The target was a zinc finger protein from Actinomycetes, possibly a single domain of it.

Target sequence: MDEILGQVLRNAVWERLDLLTELANEADAPSLLSVARSELPRLTEGWRALLAAHEPDEKGNCPECSGRWRQQKSPCSVWRAAYEHLVAGGLAPRPARHLRSAPVTPPVTRSRRGMVMRAH

Starting minibinder sequence: SDIIKKIVRKYAKPFGLDEKEADEIIEEVEERVKEYLNEKDDKVIKIKTQDAVLDILLEKAKKS

Modelled complex:
Amino acid sequence: MDEILGQVLRNAVWERLDLLTELANEADAPSLLSVARSELPRLTEGWRALLAAHEPDEKGNCPECSGRWRQQKSPCSVWRAAYEHLVAGGLAPRPARHLRSAPVTPPVTRSRRGMVMRAH
Amino acid sequence: SDIIKKIVRKYAKPFGLDEKEADEIIEEVEERVKEYLNEKDDKVIKIKTQDAVLDILLEKAKKS
């Protein structure tokens, strides 16, 4: 039961992320509005809860990433990922890049791959 | 709708629920999400259905 529950919950999370990505890319404004009030708080509270567990301790280490064998200095990989995906480029100056001069639709990189990679 | 039935059966199957149990859940989920049946983008109903079926299944798991 616990393994089955864990697998179902992980699959549900990955599917929700896929649905939200597809919705953001494809939906009209009324469809986005109909779910935004429920889904944006879920995303923000999810990141808040995750990052709270990785908040630096008094010594500047991440308690969740640290173990008896090593200490992990903050910002840990979770904080770095949060910054990269939630803020994107706000910490370091980046050259303005016009990636690939071509105005093409983004690749559909948000499909199903995350679900497979997370099954570890 | 067929979307609702497909999602409910997908999530119910790993829990070992038979078709009668799944049909009962389908009926409850359909009631909970009926206000979203006319949404233009089917991902809206998919999200709401996922919410409803998991809420029901997790509650059933607590009782067993």
């Amino acid at each position: 039961m616990d393994e089955i529950l864990g697998q179902v919950l992980r699959n549900a999370v990955w599917e929700r992320l896929d649905l939200l990505t597809e919705l953001a890319n494809e939906a009209d404004a009324p469809s986005l509005l109909s779910v935004a009030r429920s889904e944006l708080p879920r995303l923000t509270e999810g990141w808040r809860a995750l990052l709270a567990a990785h908040e630096p301790d008094e010594k500047g280490n991440c308690p969740e990433c640290s173990g008896r064998w090593r200490q992990q200095k903050s910002p840990c990989s979770v904080w770095r990922a949060a910054y990269e995906h939630l803020v994107a480029g706000g910490l370091a100056p980046r050259p303005a890049r016009h990636l690939r001069s071509a105005p093409v639709t983004p690749p559909v990189t948000r499909s199903r791959r995350g679900m497979v990679m997370r099954a570890h | 709708s067929d979307i609702i039935k497909k999602i409910v059966r997908k999530y119910a199957k790993p829990f070992g629920l038979d078709e009668k149990e799944a049909d009962e859940i389908i009926e409850e989920v359909e009631e909970r999400v009926k206000e979203y049946l006319n949404e233009k983008d089917d991902k809206v109903i998919k999200i709401k259905t996922q919410d409803a079926v998991l809420d029901i299944l997790l509650e059933k798991a607590k009782k067993s």

Every structure and outcome described here was computed, and none was measured experimentally.

The first round made the substitutions I47F and D51E in the binder's fourth helix. Ile47 had lain against the target's Arg16 and Leu19, and Asp51 had formed salt bridges with its Arg16 and Arg42. The variant ranked far worse than the starting design, which remained the template, the best design so far. No reliable bound arrangement was predicted, so the effects of the bulkier ring and the longer acid could not be separated.

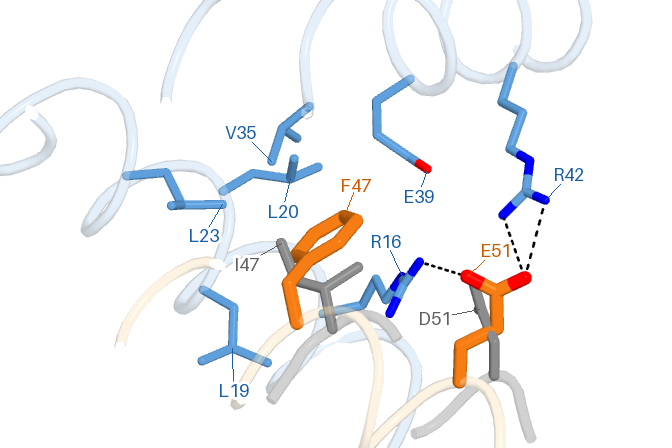
I47F and D51E near target Arg16, Leu19 and Arg42, with old side chains in gray, new ones in orange and target residues in blue. The close-ups each come from a single predicted structure, whose polar contacts are dashed; only those that persist from model to model count as bonds in the text.

Round two combined K40F, Q50L and L54E. Lys40, in a binder loop, had paired with target Asp28, Gln50 had hydrogen-bonded to target Arg16 and the Ala12 backbone, and Leu54 had grazed target Val8 and Ala12. The predicted effect was strongly negative, and the binder could not be placed with confidence. Removing the polar groups at positions 40 and 50 may have contributed.

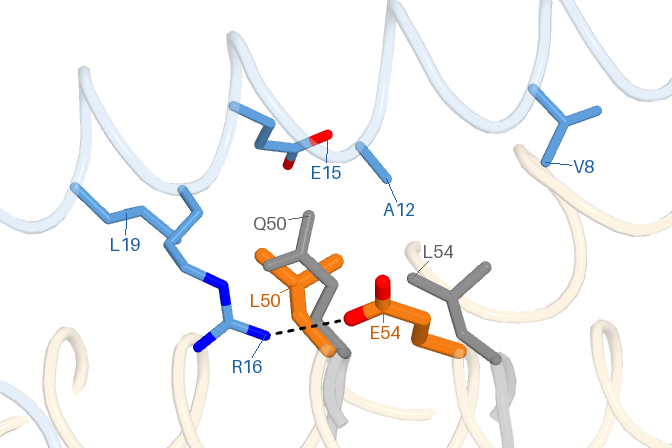
Q50L and L54E beside target Val8, Ala12 and Arg16.

In round three, K40I, D51E and L54K altered the binder's salt bridge to target Asp28, its links to the target arginines and its light contact with target Val8 and Ala12. Predicted binding was much weaker, with no dependable model of the complex. A lysine brought near target Arg16 could have been repelled, although no single cause was isolated.

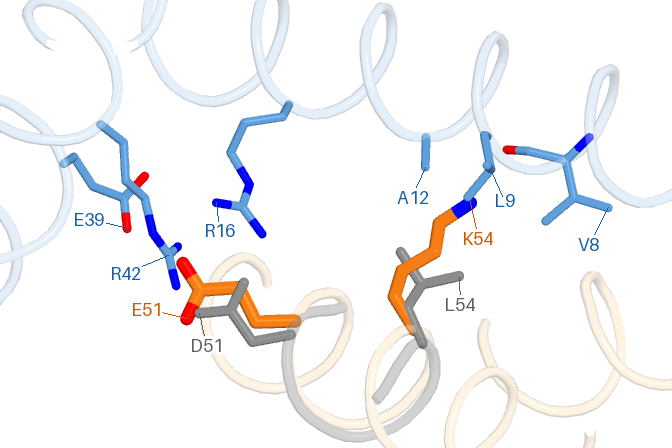
D51E and L54K, overlaid on the template's pose, near target Ala12, Arg16 and Arg42.

Round four introduced I47K and D51G, again replacing the isoleucine on target Leu19 and the aspartate paired with target Arg16 and Arg42. The calculation heavily disfavored the variant and left its position uncertain. Adding a positive charge while deleting a negative one probably suited this basic patch poorly.

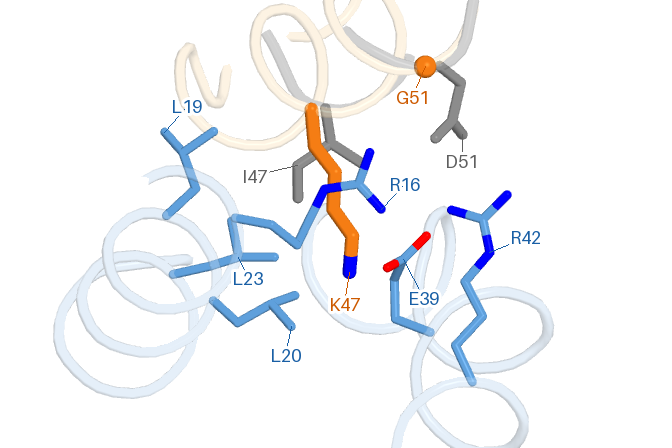
I47K and D51G, superimposed on the template's pose, with target Arg16, Leu19 and Arg42.

Round five comprised D41E, K43F and L54A. Asp41 had touched target Leu23, and Lys43 had stretched across target Leu19, Glu22 and Leu23 to pair with Glu26, while Leu54 had made only marginal contact. The variant was far inferior by the score and yielded no trustworthy complex. Loss of the positive charge facing the target glutamates was one possible reason.

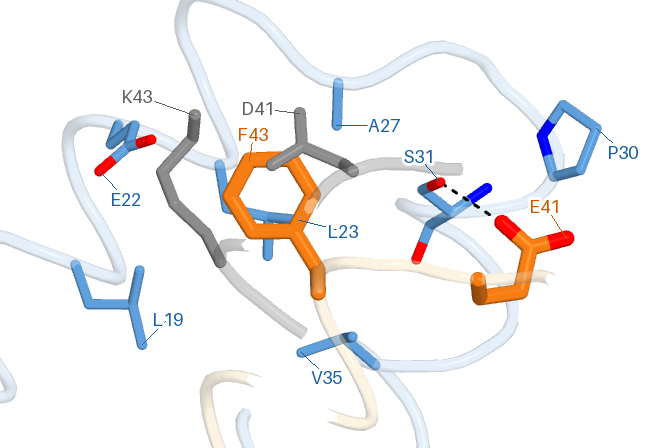
K43F and D41E near target Leu19, Glu22, Leu23 and Ser31.

Round six brought K40Y, K43R and A61L. The two lysines had paired with target Asp28 and Glu26, respectively, and Ala61 had lacked a steady partner. This variant ranked better and became the template. Tyr40 rested on target Pro30, Ser31 and Ser34, Arg43 formed salt bridges with both Glu22 and Glu26 of the target, and Leu61 brushed its Met1 and Leu5. Binder Asp41 also gained a backbone hydrogen bond with target Ser31. The broad ring and the wider reach of arginine plausibly helped, but neither was tested alone.

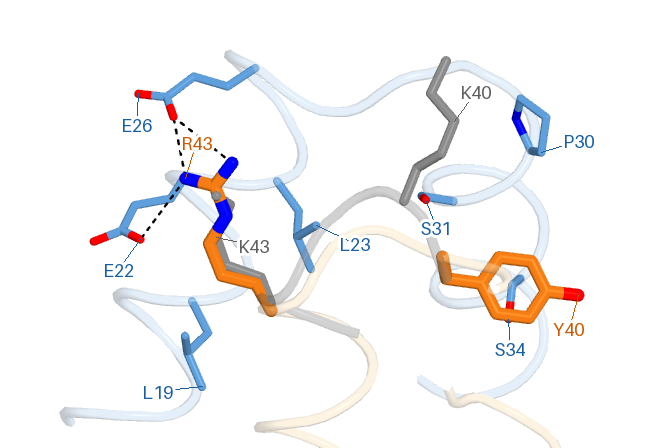
K43R and K40Y with target Glu22, Glu26, Pro30, Ser31 and Ser34.

Round seven placed K10M, P14S and F15L in the binder's first helix. Lys10 had paired with target Glu15, Pro14 had sat on target Val8, and Phe15 had covered target Ile4, Leu5 and Val8. The predicted effect was neutral, and the template was kept. Met10 made no steady contact, Ser14 scarcely reached the target, Leu15 retained only Val8, and binder Tyr11 lost its hydrogen bond to target Glu15. The contacts did not explain why these losses cost so little.

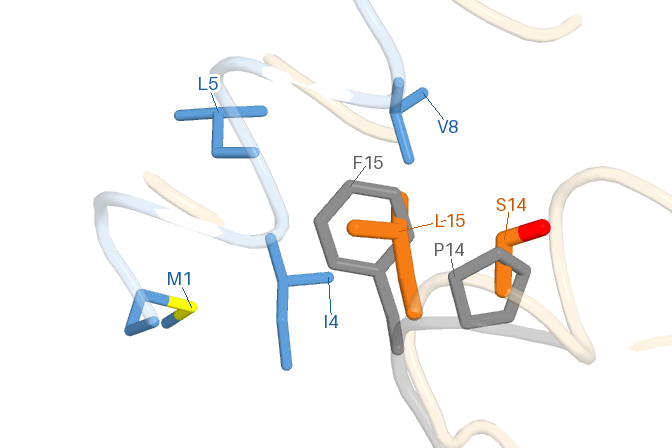
F15L and P14S facing target Ile4, Leu5 and Val8.

Of the positions changed in round eight by K6E, Y40H and I45V, only Tyr40 had steadily touched the target, at Pro30, Ser31 and Ser34. The variant ranked about the same and was not carried forward. His40 hydrogen-bonded to target Asp28, which may have offset the lost ring packing.

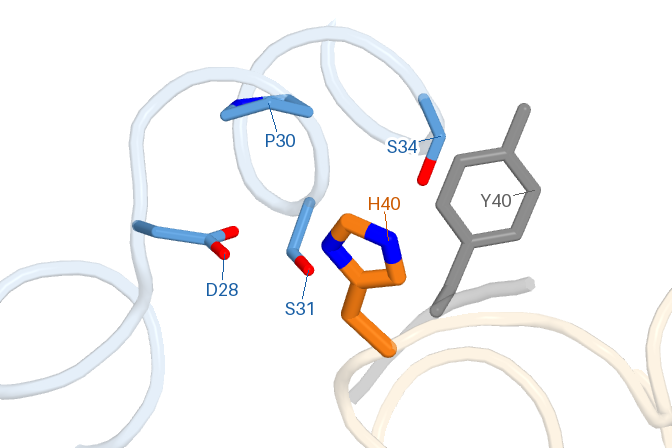
Y40H among target Asp28, Pro30, Ser31 and Ser34.

Round nine tested D41I, I47E and Q50Y. Asp41 had contacted target Leu23, Ala27 and Ser31, Ile47 target Arg16 and Leu19, and Gln50 target Ala12 and Arg16. Binding was predicted to be far weaker, and no convincing placement emerged. A carboxylate at the nonpolar Ile47 site may have been costly, as may either accompanying substitution.

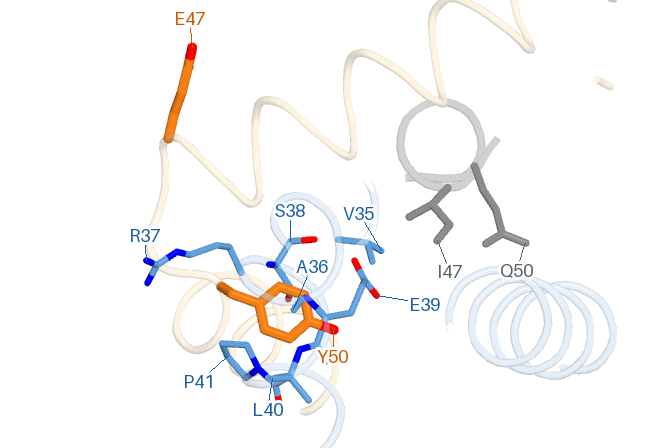
Q50Y and I47E, laid onto the template's pose, with target residues Val35 through Pro41.

Round ten paired I7Q with K48R. Ile7 had made no lasting contact, whereas Lys48 had hydrogen-bonded to target Ser38. The calculation favored the variant, and both substitutions entered the template. Gln7 hydrogen-bonded to target Glu15, as binder Gln50 now did too. Arg48 kept the Ser38 bond and added hydrogen bonds to target Ser34 and a salt bridge to target Glu39. Either extension of the polar network could have accounted for the gain.

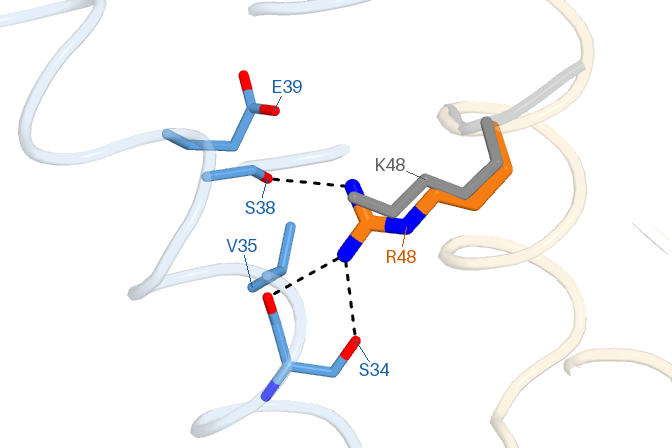
K48R beside target Ser34, Ser38 and Glu39.

In round eleven, K34P and T49A changed a loop residue and a fourth-helix residue of the binder, neither in steady contact with the target. The result was superior by the score and was adopted as the template. The new residues also stayed clear of the interface. Elsewhere, binder Val44 shifted from target Leu23 to Val35, and Arg48 lost its bonds to target Ser34 and approached the similarly charged Arg42. These mixed changes did not explain the gain, which may have arisen within the binder's own fold.

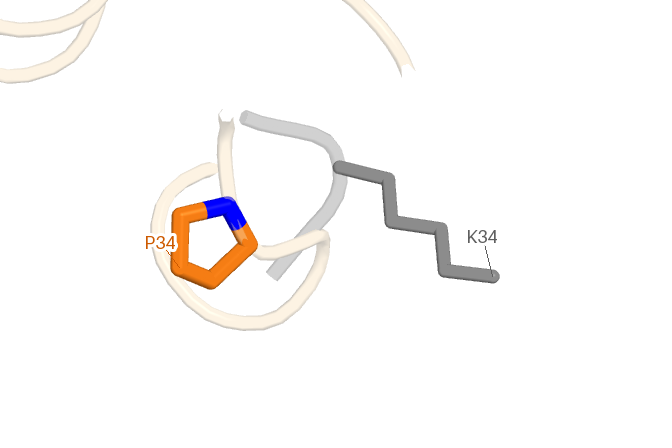
K34P, with no target residue near enough to be drawn.

Round twelve made Q7H and D41F, where Gln7 had bonded to target Glu15 and Asp41 had nestled against target Leu23, Ala27 and Ser31. The variant ranked far worse, and its binding mode was unresolved. Phenylalanine may have been too large for the site. Every replacement of Asp41 had fared badly, though always in company with other substitutions.

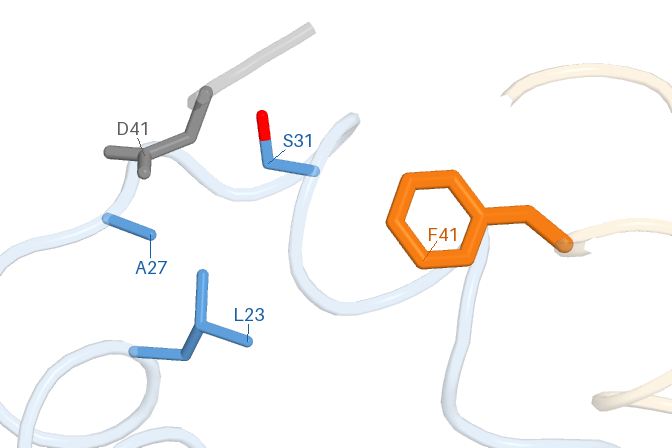
D41F, overlaid on the template's pose, near target Leu23, Ala27 and Ser31.

Round thirteen joined F15W to D51V. Phe15 had covered target Ile4, Leu5 and Val8, and Asp51 had bridged target Arg16 and Arg42. The predicted effect was large and negative. Trp15 preserved the same contacts, but Val51 only skimmed Arg16, and binder Arg48 lost its hold on target Ser38 and Glu39. The missing carboxylate was therefore the likelier cause.

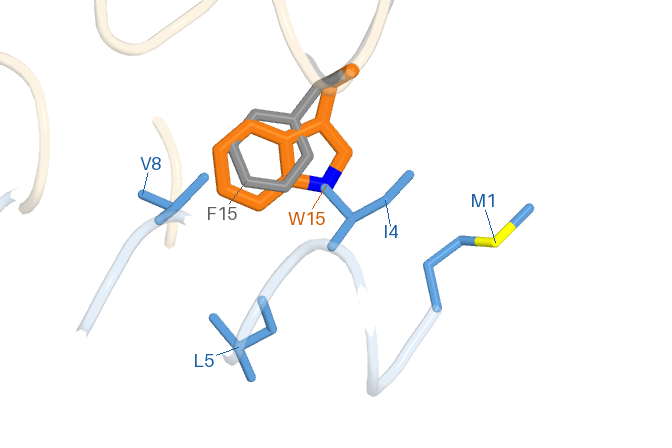
F15W against target Ile4, Leu5 and Val8.

In round fourteen, Y40V and D51A replaced the ring lying on target Pro30, Ser31 and Ser34 and the acid facing the target arginines. The variant was strongly disfavored by the calculation. Val40 and Ala51 hardly reached the target, and new contacts from binder Ile47 to target Leu20 and Glu39 did not compensate. The result again suggested a need for Asp51, although the lost tyrosine could also have mattered.

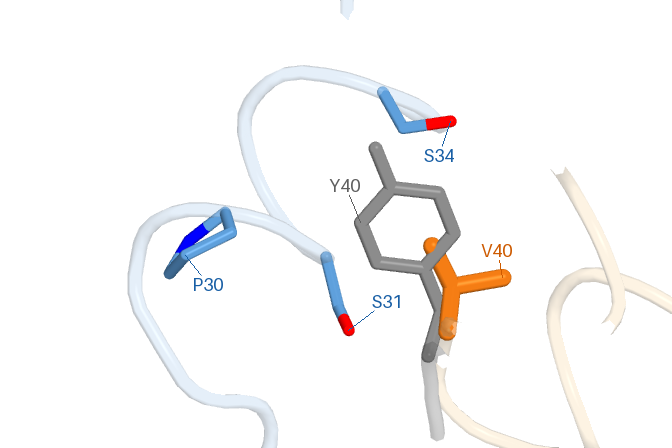
Y40V beside target Pro30, Ser31 and Ser34.

Round fifteen introduced Y11F and P14A. Tyr11 had lain over target Val8, Ala12 and Glu15, hydrogen-bonding to the glutamate, and Pro14 had touched Val8. Predicted binding was much weaker. Phe11 kept Val8 and Ala12 but lost Glu15, Ala14 made only faint contact, and binder Gln50 lost its bond to the Ala12 backbone. Binder Leu58 and Leu61 gained packing against target Leu9 and Leu5. Removal of the hydroxyl may have contributed, but round seven had tolerated losing both that Glu15 bond and the proline, so the explanation remained incomplete.

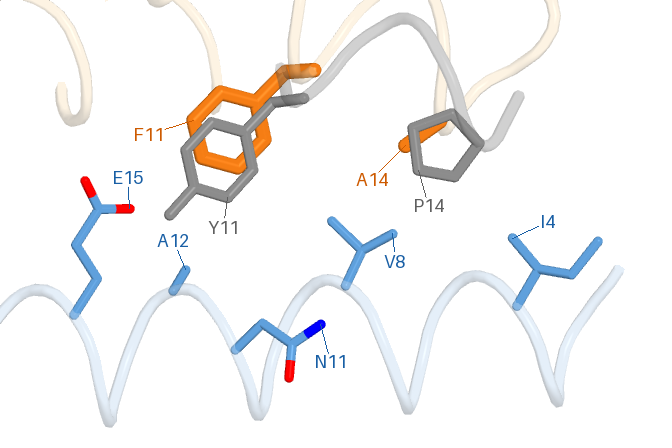
Y11F and P14A near target Val8, Ala12 and Glu15.

Round sixteen combined Y11M, R43Q and L58I. Tyr11 had engaged target Val8, Ala12 and Glu15, Arg43 had paired with target Glu22 and Glu26, and Leu58 had grazed target Leu5 and Leu9. By the score, the variant was far inferior. Met11 barely met the target and Ile58 stayed peripheral, while Gln43 retained most of its packing but no salt bridge. Loss of the aromatic surface, the charge or both probably lay behind the decline.

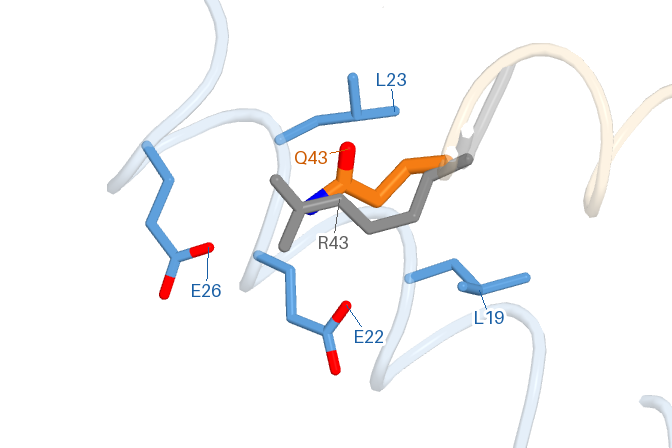
R43Q with target Leu19, Glu22, Leu23 and Glu26.

Round seventeen tested V44K, D51A and L54I. Val44 had rested against target Ser31 and Val35, Asp51 had paired with target Arg16 and Arg42, and Leu54 had brushed target Val8 and Ala12. The variant ranked far worse and could not be positioned reliably. A long, charged side chain in a small packing site may have compounded the loss of the salt bridges.

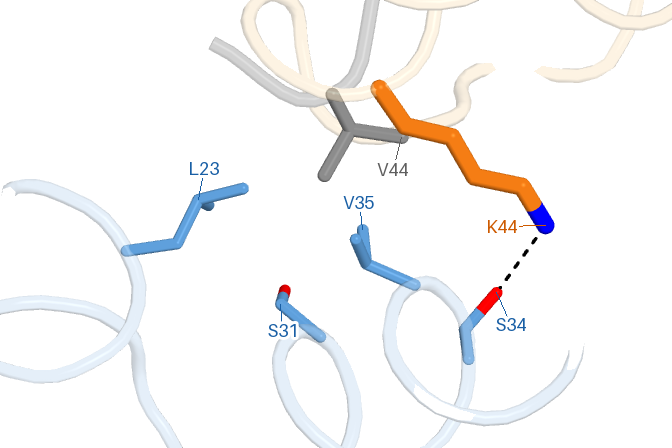
V44K near target Leu23, Ser31 and Val35.

The best design overall was the template from round eleven, carrying I7Q, K34P, K40Y, K43R, K48R, T49A and A61L. It ranked far better than the starting design, and its interface was predicted with confidence.

Final sequence: SDIIKKQVRKYAKPFGLDEKEADEIIEEVEERVPEYLNEYDDRVIKIRAQDAVLDILLEKLKKS

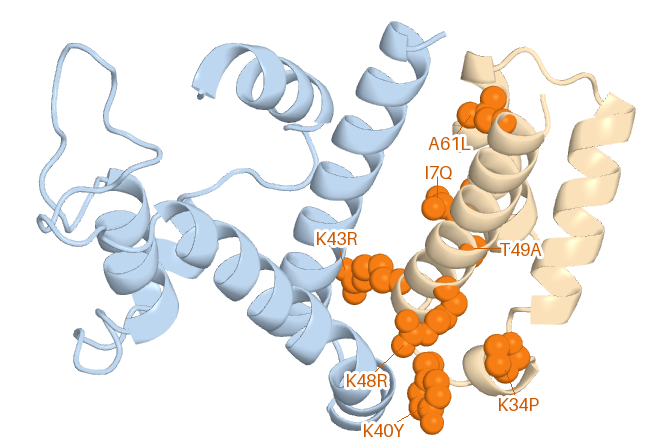
The final complex, with the target in pale blue, the binder in pale orange and side chains that differ from the start as orange spheres.

Taken together, the predictions favored a binder that matched the charges along the target's helices while covering the nonpolar patches between them. The most consistent evidence concerned binder Asp51, opposite target Arg16 and Arg42: every variant replacing it, even with glutamate, ranked far worse, although none changed it alone. The preferred design placed arginine at position 43 for target Glu22 and Glu26, arginine at 48 for target Ser38 and Glu39, and glutamines at 7 and 50 for target Glu15. Packing came from aliphatic Ile47 and Val44 on target Leu19 and Val35, Tyr11 on target Val8 and Ala12, and a ring at position 40, where histidine served about as well as tyrosine.

Binder positions 10, 14 and 15 appeared more permissive. Judged from combined substitutions, the predictions argued against neutralizing position 43 or 51, placing a charge at 44 or 47, and replacing Tyr11, Asp41 or Gln50.